User: The target is a VWA-like domain-containing protein from Bacillaceae, possibly just one domain of it.

Target sequence: MSWQRELLKIMQKNKNKKVALAIDTSNSQTDQSLIEKLRTFIKEMNPDTTLIQADFKIRDISNVTEEKALTYYKHGKSSYTDVLEWANEEEIDTLLYVTDLTGYIYDELTLKPFIYWLVPDQFKPKAPFGKVLNIT

Starting design, an 89-residue minibinder: GESEEEEILEELFEEIFELLLDLDDEQFDQAFEALEEFFKALKDNSNNGGFSTKTIRAFKKFFRKFYRFFPGDFSKIFKKFAKFIERLQ

Structure prediction before any mutation:
Amino acid sequence: MSWQRELLKIMQKNKNKKVALAIDTSNSQTDQSLIEKLRTFIKEMNPDTTLIQADFKIRDISNVTEEKALTYYKHGKSSYTDVLEWANEEEIDTLLYVTDLTGYIYDELTLKPFIYWLVPDQFKPKAPFGKVLNIT
Amino acid sequence: GESEEEEILEELFEEIFELLLDLDDEQFDQAFEALEEFFKALKDNSNNGGFSTKTIRAFKKFFRKFYRFFPGDFSKIFKKFAKFIERLQ
């Protein structure tokens, strides 16, 4: 089953829920055409989706429908804590997080949202919580 | 507020996506590839005063494949698309 089919299932299941899309901007090597495909599909299925840019901290919060350029920072490792805490506080139902999962994961964090880690790589890293989906 | 065109497009894609999920994996991959070309053509044409030959070809390719997979739903979906296109012009 292709990752596009899995993502479509996830988005259909969540069409009436509060969804956020976070993009890890600490790694400029991520295929931008892939990111654009993701934004397009998510925008068409759930136009209320919040768009977050983050490396070790949140850099921008906007809406997936905005024509907003991504700003990548070459220097940093990423940490997911800031986004995950934000999602808790905002009562996000489902968080989609685009990352290679090489950043810091605080694994004792109590989370209300369900997390889908969207990994733009062929290997499938292990995450302490949520579900990993390779999007190659 | 969404525009009327955006509402029509959202409804159109929601219906298309629901139908795609009924396909087997091979059929889904074929239909989804055509849908990606459809999205790209729609985006590339968003700032033009008309539709290029390439864009029209992509639309025709998508709806030809859509008809093969969903002949019973074709008329409804195509009418919604035509309405969307008329409002863009």

What is the site like?

Reply: It is mostly helical, with hydrophobic L8, F41 and M45 among polar and charged residues such as Q4, R5, K37 and E44. All structures and outcomes here are computed rather than measured, so they may be mistaken.

User: Each mutant modifies the incumbent, the best binder so far. Does F28N hurt or help? Binder F28, in helix 2, rests against target Q4, R5 and L8.

Reply: It is predicted to hurt, leaving no reliable pose. Small, polar asparagine probably cannot replace the ring's hydrophobic cover over target L8.

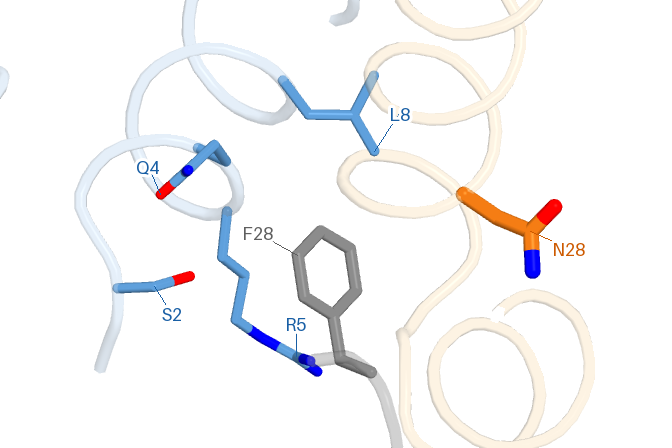
F28N overlaid on the earlier pose near target Q4, R5 and L8, with the old side chain gray, the new orange and target residues blue. Here and below, any dashes link polar atoms that lie close in one sampled model; a bond that most other predictions lack is treated as absent in the text.

User: Do D24L and K43R make a better or worse binder? Loop residue D24 grazes target R5; binder K43, in helix 2, forms a salt bridge with target E36.

Reply: A worse one, by prediction, with uncertain placement. Arginine preserves the positive charge while leucine removes a negative one near target R5, but either could be responsible.

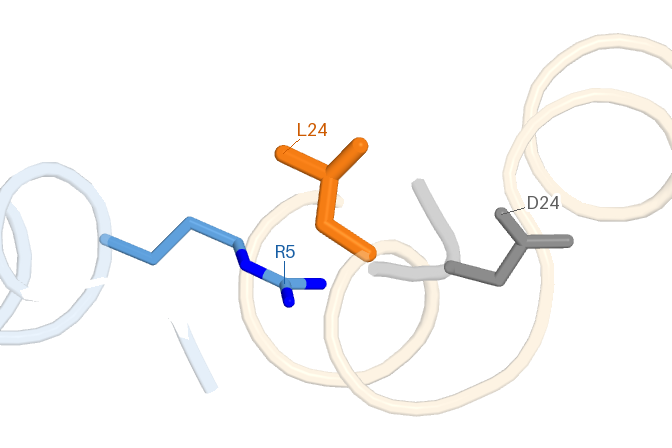
D24L beside target R5.

User: N47R: keep or toss? This helix 2 asparagine has no steady target contact.

Reply: Either; predicted binding is about level, though the pose is doubtful. The incumbent stays.

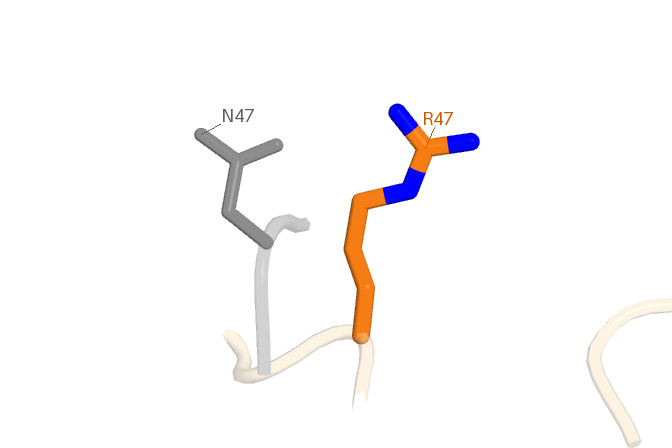
N47R overlaid on the earlier pose, with no target residue close enough to draw.

User: With F28I and F39N, would binding remain the same? F28 covers target Q4, R5 and L8; F39, also in helix 2, meets target T40 and E44.

Reply: No, it is expected to decrease, and no clear pose emerges. Losing both rings plausibly removes too much contact surface.

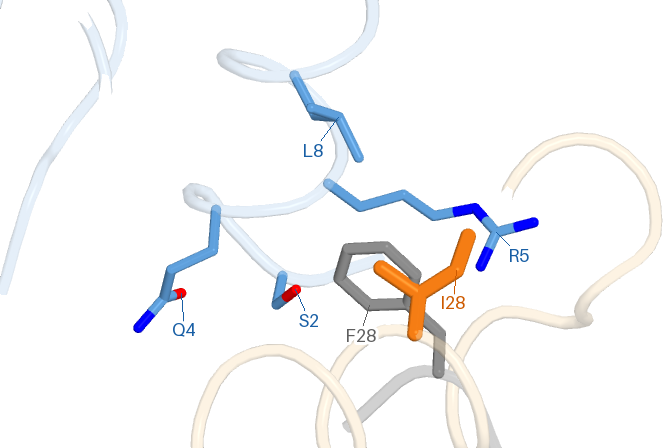
F28I overlaid on the earlier pose near target Q4, R5 and L8.

User: Does binding survive L21Y and E36H intact? L21, in helix 1, touches target L8 and Q12 and hydrogen-bonds to R5 through its backbone. Binder E36, in helix 2, pairs with target K37.

Reply: No, modelled binding weakens and the pose becomes unreliable. Tyrosine may crowd its spot, and histidine gives up the negative charge.

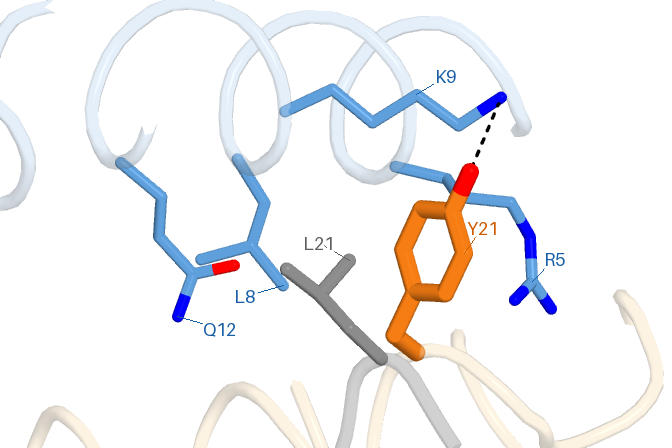
L21Y among target R5, L8, K9 and Q12.

User: Do E18A and L20E hurt or help? In helix 1, E18 makes a salt bridge with target K15, and L20 brushes target R5 and L8.

Reply: They hurt predicted binding, with no dependable pose. Removing an ion pair or placing charge beside hydrophobic target L8 could each explain it.

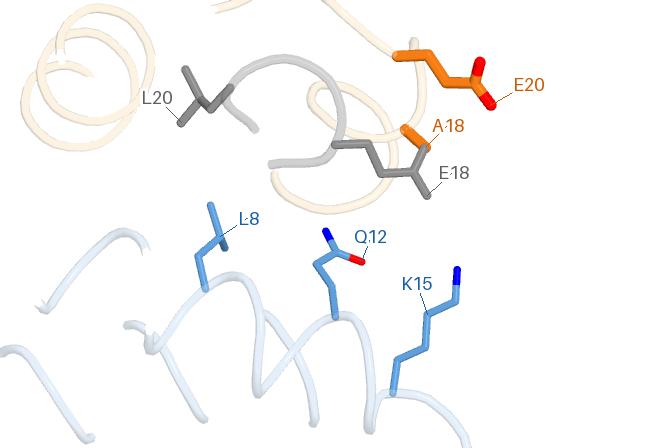
E18A and L20E overlaid on the earlier pose near target L8, Q12 and K15.

User: Is the binder better or worse with E36M, replacing the glutamate paired with target K37?

Reply: Neither; it is predicted to stay comparable, so the incumbent stands. Methionine lies against target K37, T40 and F41, perhaps offsetting the lost salt bridge. Elsewhere, binder F17 gains target Q12 and L20 gains L8, while binder F13, E18 and L21 lose target E44, K15 and Q12 respectively.

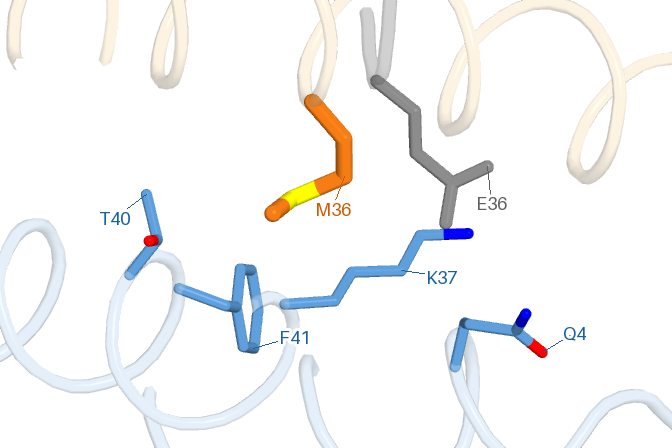
E36M near target K37, T40 and F41.

User: D25P with F32Q: keep or toss? In helix 2, D25 touches target M1 and pairs with R5; F32 contacts target Q4 and F41.

Reply: Toss; computed binding worsens and placement is unclear. Both a salt bridge and an aromatic contact are sacrificed, and either might matter.

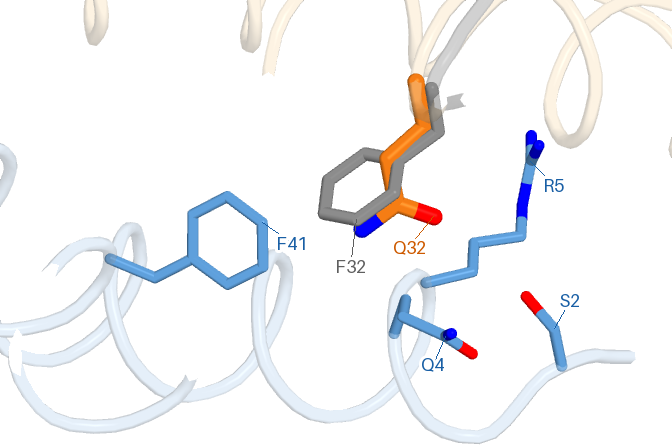
F32Q overlaid on the earlier pose near target Q4, R5 and F41.

User: If D25Y were the only difference, replacing that partner of target M1 and R5, would binding hold steady?

Reply: No, it is predicted to fall, without a trustworthy pose. Neutral tyrosine cannot form the salt bridge, suggesting target R5 favors an acid here.

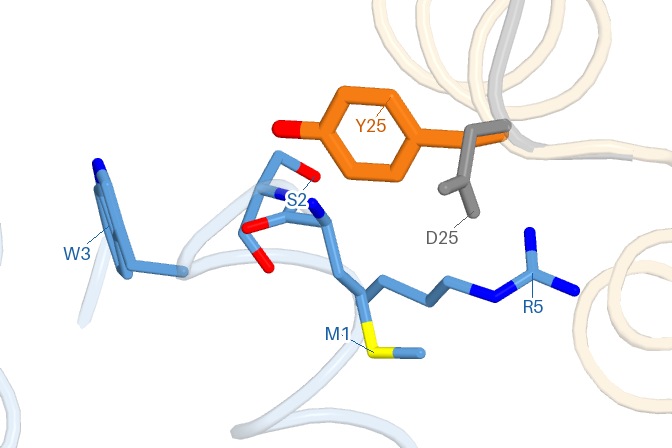
D25Y overlaid on the earlier pose near target M1, S2, W3 and R5.

User: Does binding survive F32A, which trims the ring touching target Q4 and F41?

Reply: No, it weakens in the prediction, and the pose is unsettled. Alanine is probably too short to reach target F41.

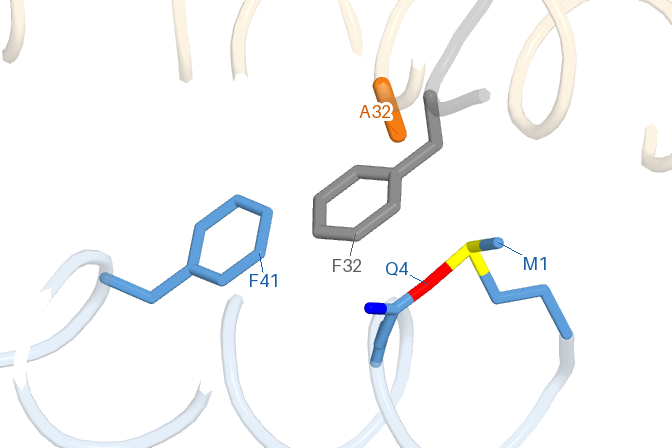
F32A near target M1, Q4 and F41.

User: Does K40M hurt or help? Binder K40, in helix 2, makes no lasting target contact.

Reply: It helps predicted binding, and this mutant becomes the incumbent. Methionine settles against target K37 and T40, probably adding nonpolar contact while removing a like charge near K37. Binder F17 gains target Q12 and L20 gains L8, though F13 loses target E44.

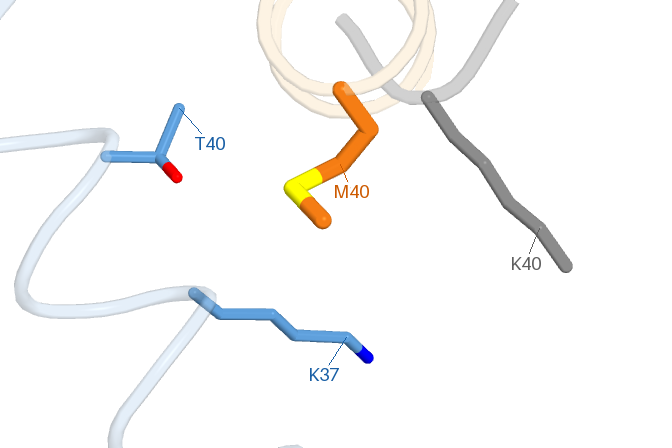
K40M beside target K37 and T40.

User: Better or worse with E36K, F39W, L42M and K43I, all in helix 2? Binder E36 now touches target K37 and F41, F39 meets target F41 and E44, L42 skims target E44, and binder K43 pairs with target E36.

Reply: Far worse, by prediction, with no credible pose. Charge repulsion at target K37, tryptophan's bulk and the lost salt bridge are all possible causes.

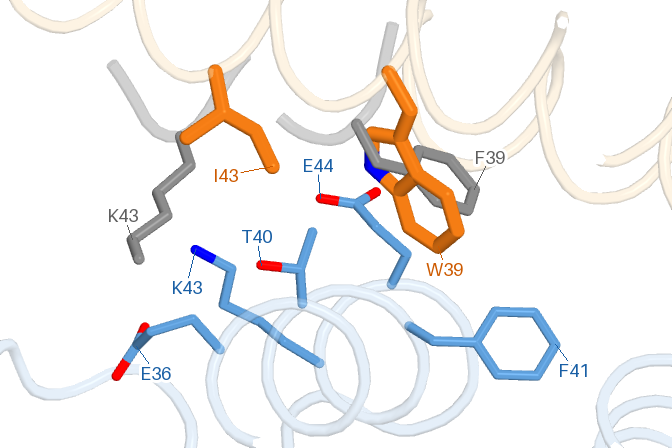
F39W and K43I near target E36, T40, F41, K43 and E44.

User: E18A with N47R: keep or toss? E18 pairs with target K15; N47 has no steady partner.

Reply: Toss; expected binding worsens. Alanine only grazes target Q12, and arginine finds no partner. Since N47R alone looked neutral earlier, the lost salt bridge is the likelier cause.

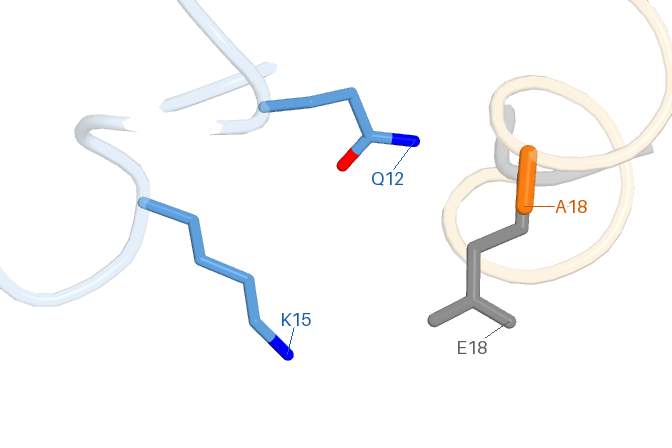
E18A near target Q12 and K15.

User: Would binding stay the same with L21S alone? L21 now contacts target L8, K9 and Q12, its backbone bonding to R5.

Reply: No, it is predicted to drop sharply, with no reliable placement. Serine could still offer the backbone bond, so leucine's hydrophobic side chain is probably what is missed.

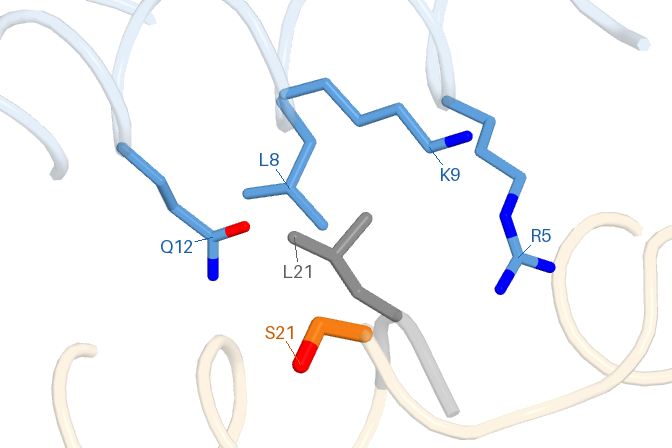
L21S among target R5, L8, K9 and Q12.

User: Does binding survive E14I and L20F? In helix 1, E14 lightly touches target Q12 and K15, while L20 rests on target L8.

Reply: No, modelled binding weakens greatly and the pose is doubtful. Phenylalanine may crowd target L8, or the acid near K15 may matter.

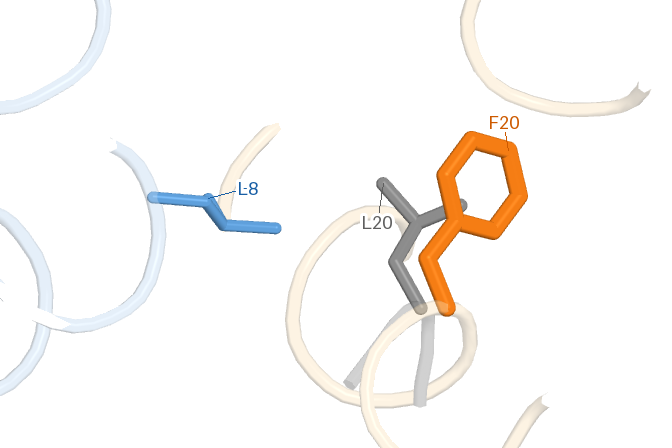
L20F beside target L8.

User: Do E36M, S46R, N47R and F62L hurt or help? Binder E36 touches target K37 and F41. S46 and N47, in helix 2, and F62, in helix 3, lack steady target contacts.

Reply: Together they are predicted to help, giving a new incumbent. M36 retains target K37 and F41. R46 forms a salt bridge with target E44, despite nearby positive target K43, and R47 forms one with target E67. L62 stays out of contact, and binder L21 loses target Q12. The new ion pairs may explain the gain, but no substitution earns sole credit: E36M and N47R each looked neutral alone.

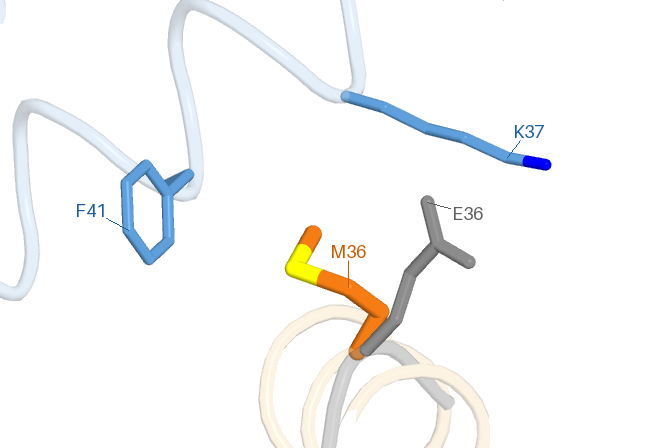
E36M beside target K37 and F41.

User: Better or worse with F17S, E18L, L21W and M40I? F17, in helix 1, covers target L8, Q12 and M45, and E18 now just brushes target Q12. L21 holds target R5, L8 and K9, and M40 touches target T40.

Reply: Far worse in the prediction, with no clear pose. Shrinking F17 while enlarging L21 may spoil the fit around target L8, though the other substitutions could contribute.

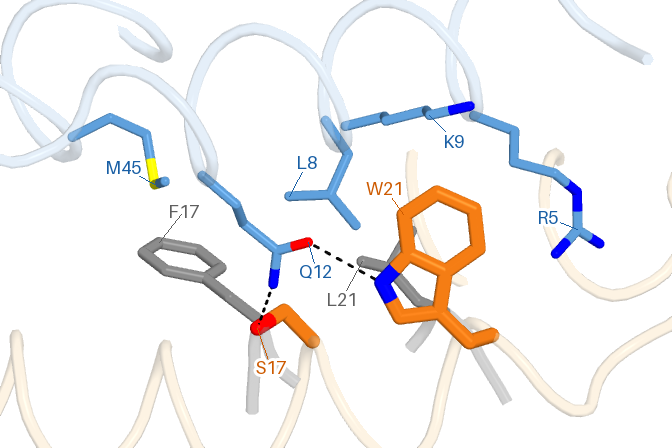
L21W and F17S near target R5, L8, K9, Q12 and M45.

User: F28Y with F39P: keep or toss? F28 lies against target Q4, R5 and L8, and F39 against target E44.

Reply: Toss; predicted binding is much worse and the pose uncertain. Proline may distort helix 2, and tyrosine's hydroxyl may fit poorly; their effects cannot be separated.

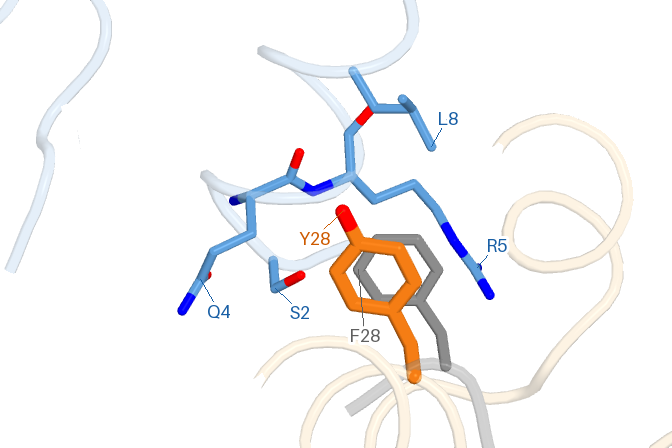
F28Y near target Q4, R5 and L8.

User: With E10S and F13K in helix 1, would binding remain the same? E10 has no steady target contact, and F13 only skims target E44.

Reply: No, it is expected to increase, and both are carried forward. K13 forms a salt bridge with target E44 and hydrogen-bonds to its backbone, while S10 has no steady partner. Lysine plausibly suits that acid better than a ring does, although it is not tested alone.

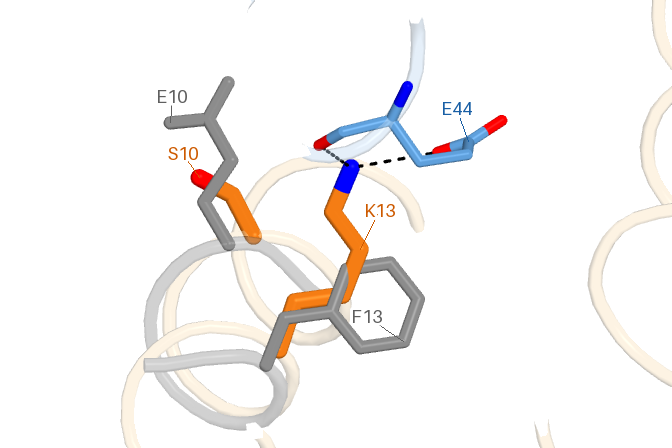
F13K and E10S, shown with target E44.

User: Which design is best overall?

Reply: That last mutant, combining E10S, F13K, E36M, K40M, S46R, N47R and F62L. It is predicted to bind far better than the start, with a confidently modelled interface.

Final sequence: GESEEEEILSELKEEIFELLLDLDDEQFDQAFEALMEFFMALKDNRRNGGFSTKTIRAFKKLFRKFYRFFPGDFSKIFKKFAKFIERLQ

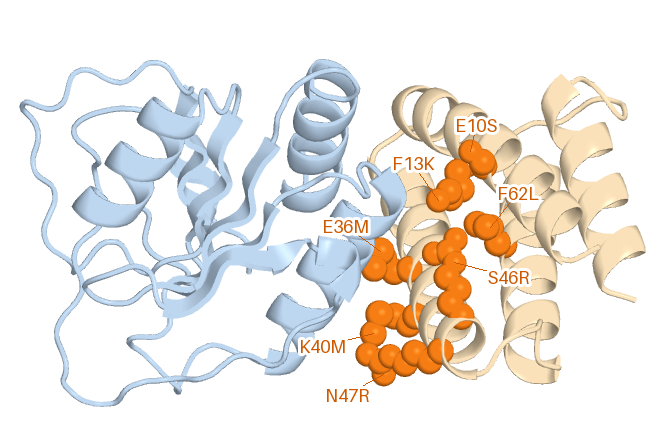
The final complex, with the target pale blue, the binder pale orange and side chains that differ from the start as orange spheres.

User: What does this target want from a binder?

Reply: The predictions favor a hydrophobic center bordered by complementary charges. Binder F17, L20, L21 and F28 gather around target L8, while F32 and M36 cover target F41. Methionine at binder position 40 adds contact with target K37 and T40, and F39 lies against target E44.

Target R5 favors an acid at binder position 25 and takes backbone hydrogen bonds from binder 21, 23 and 24. The target's acids suit long, positive side chains: binder K13 and R46 for target E44, binder K43 for target E36, and binder R47 for target E67.

The clearest things to avoid, each tested alone, are small or polar replacements for binder L21, F28 and F32, and tyrosine in place of D25. Larger rings at binder 20, 21 or 39, prolines in helix 2 and removal of E18 also look unfavorable, but that evidence comes only from combined substitutions.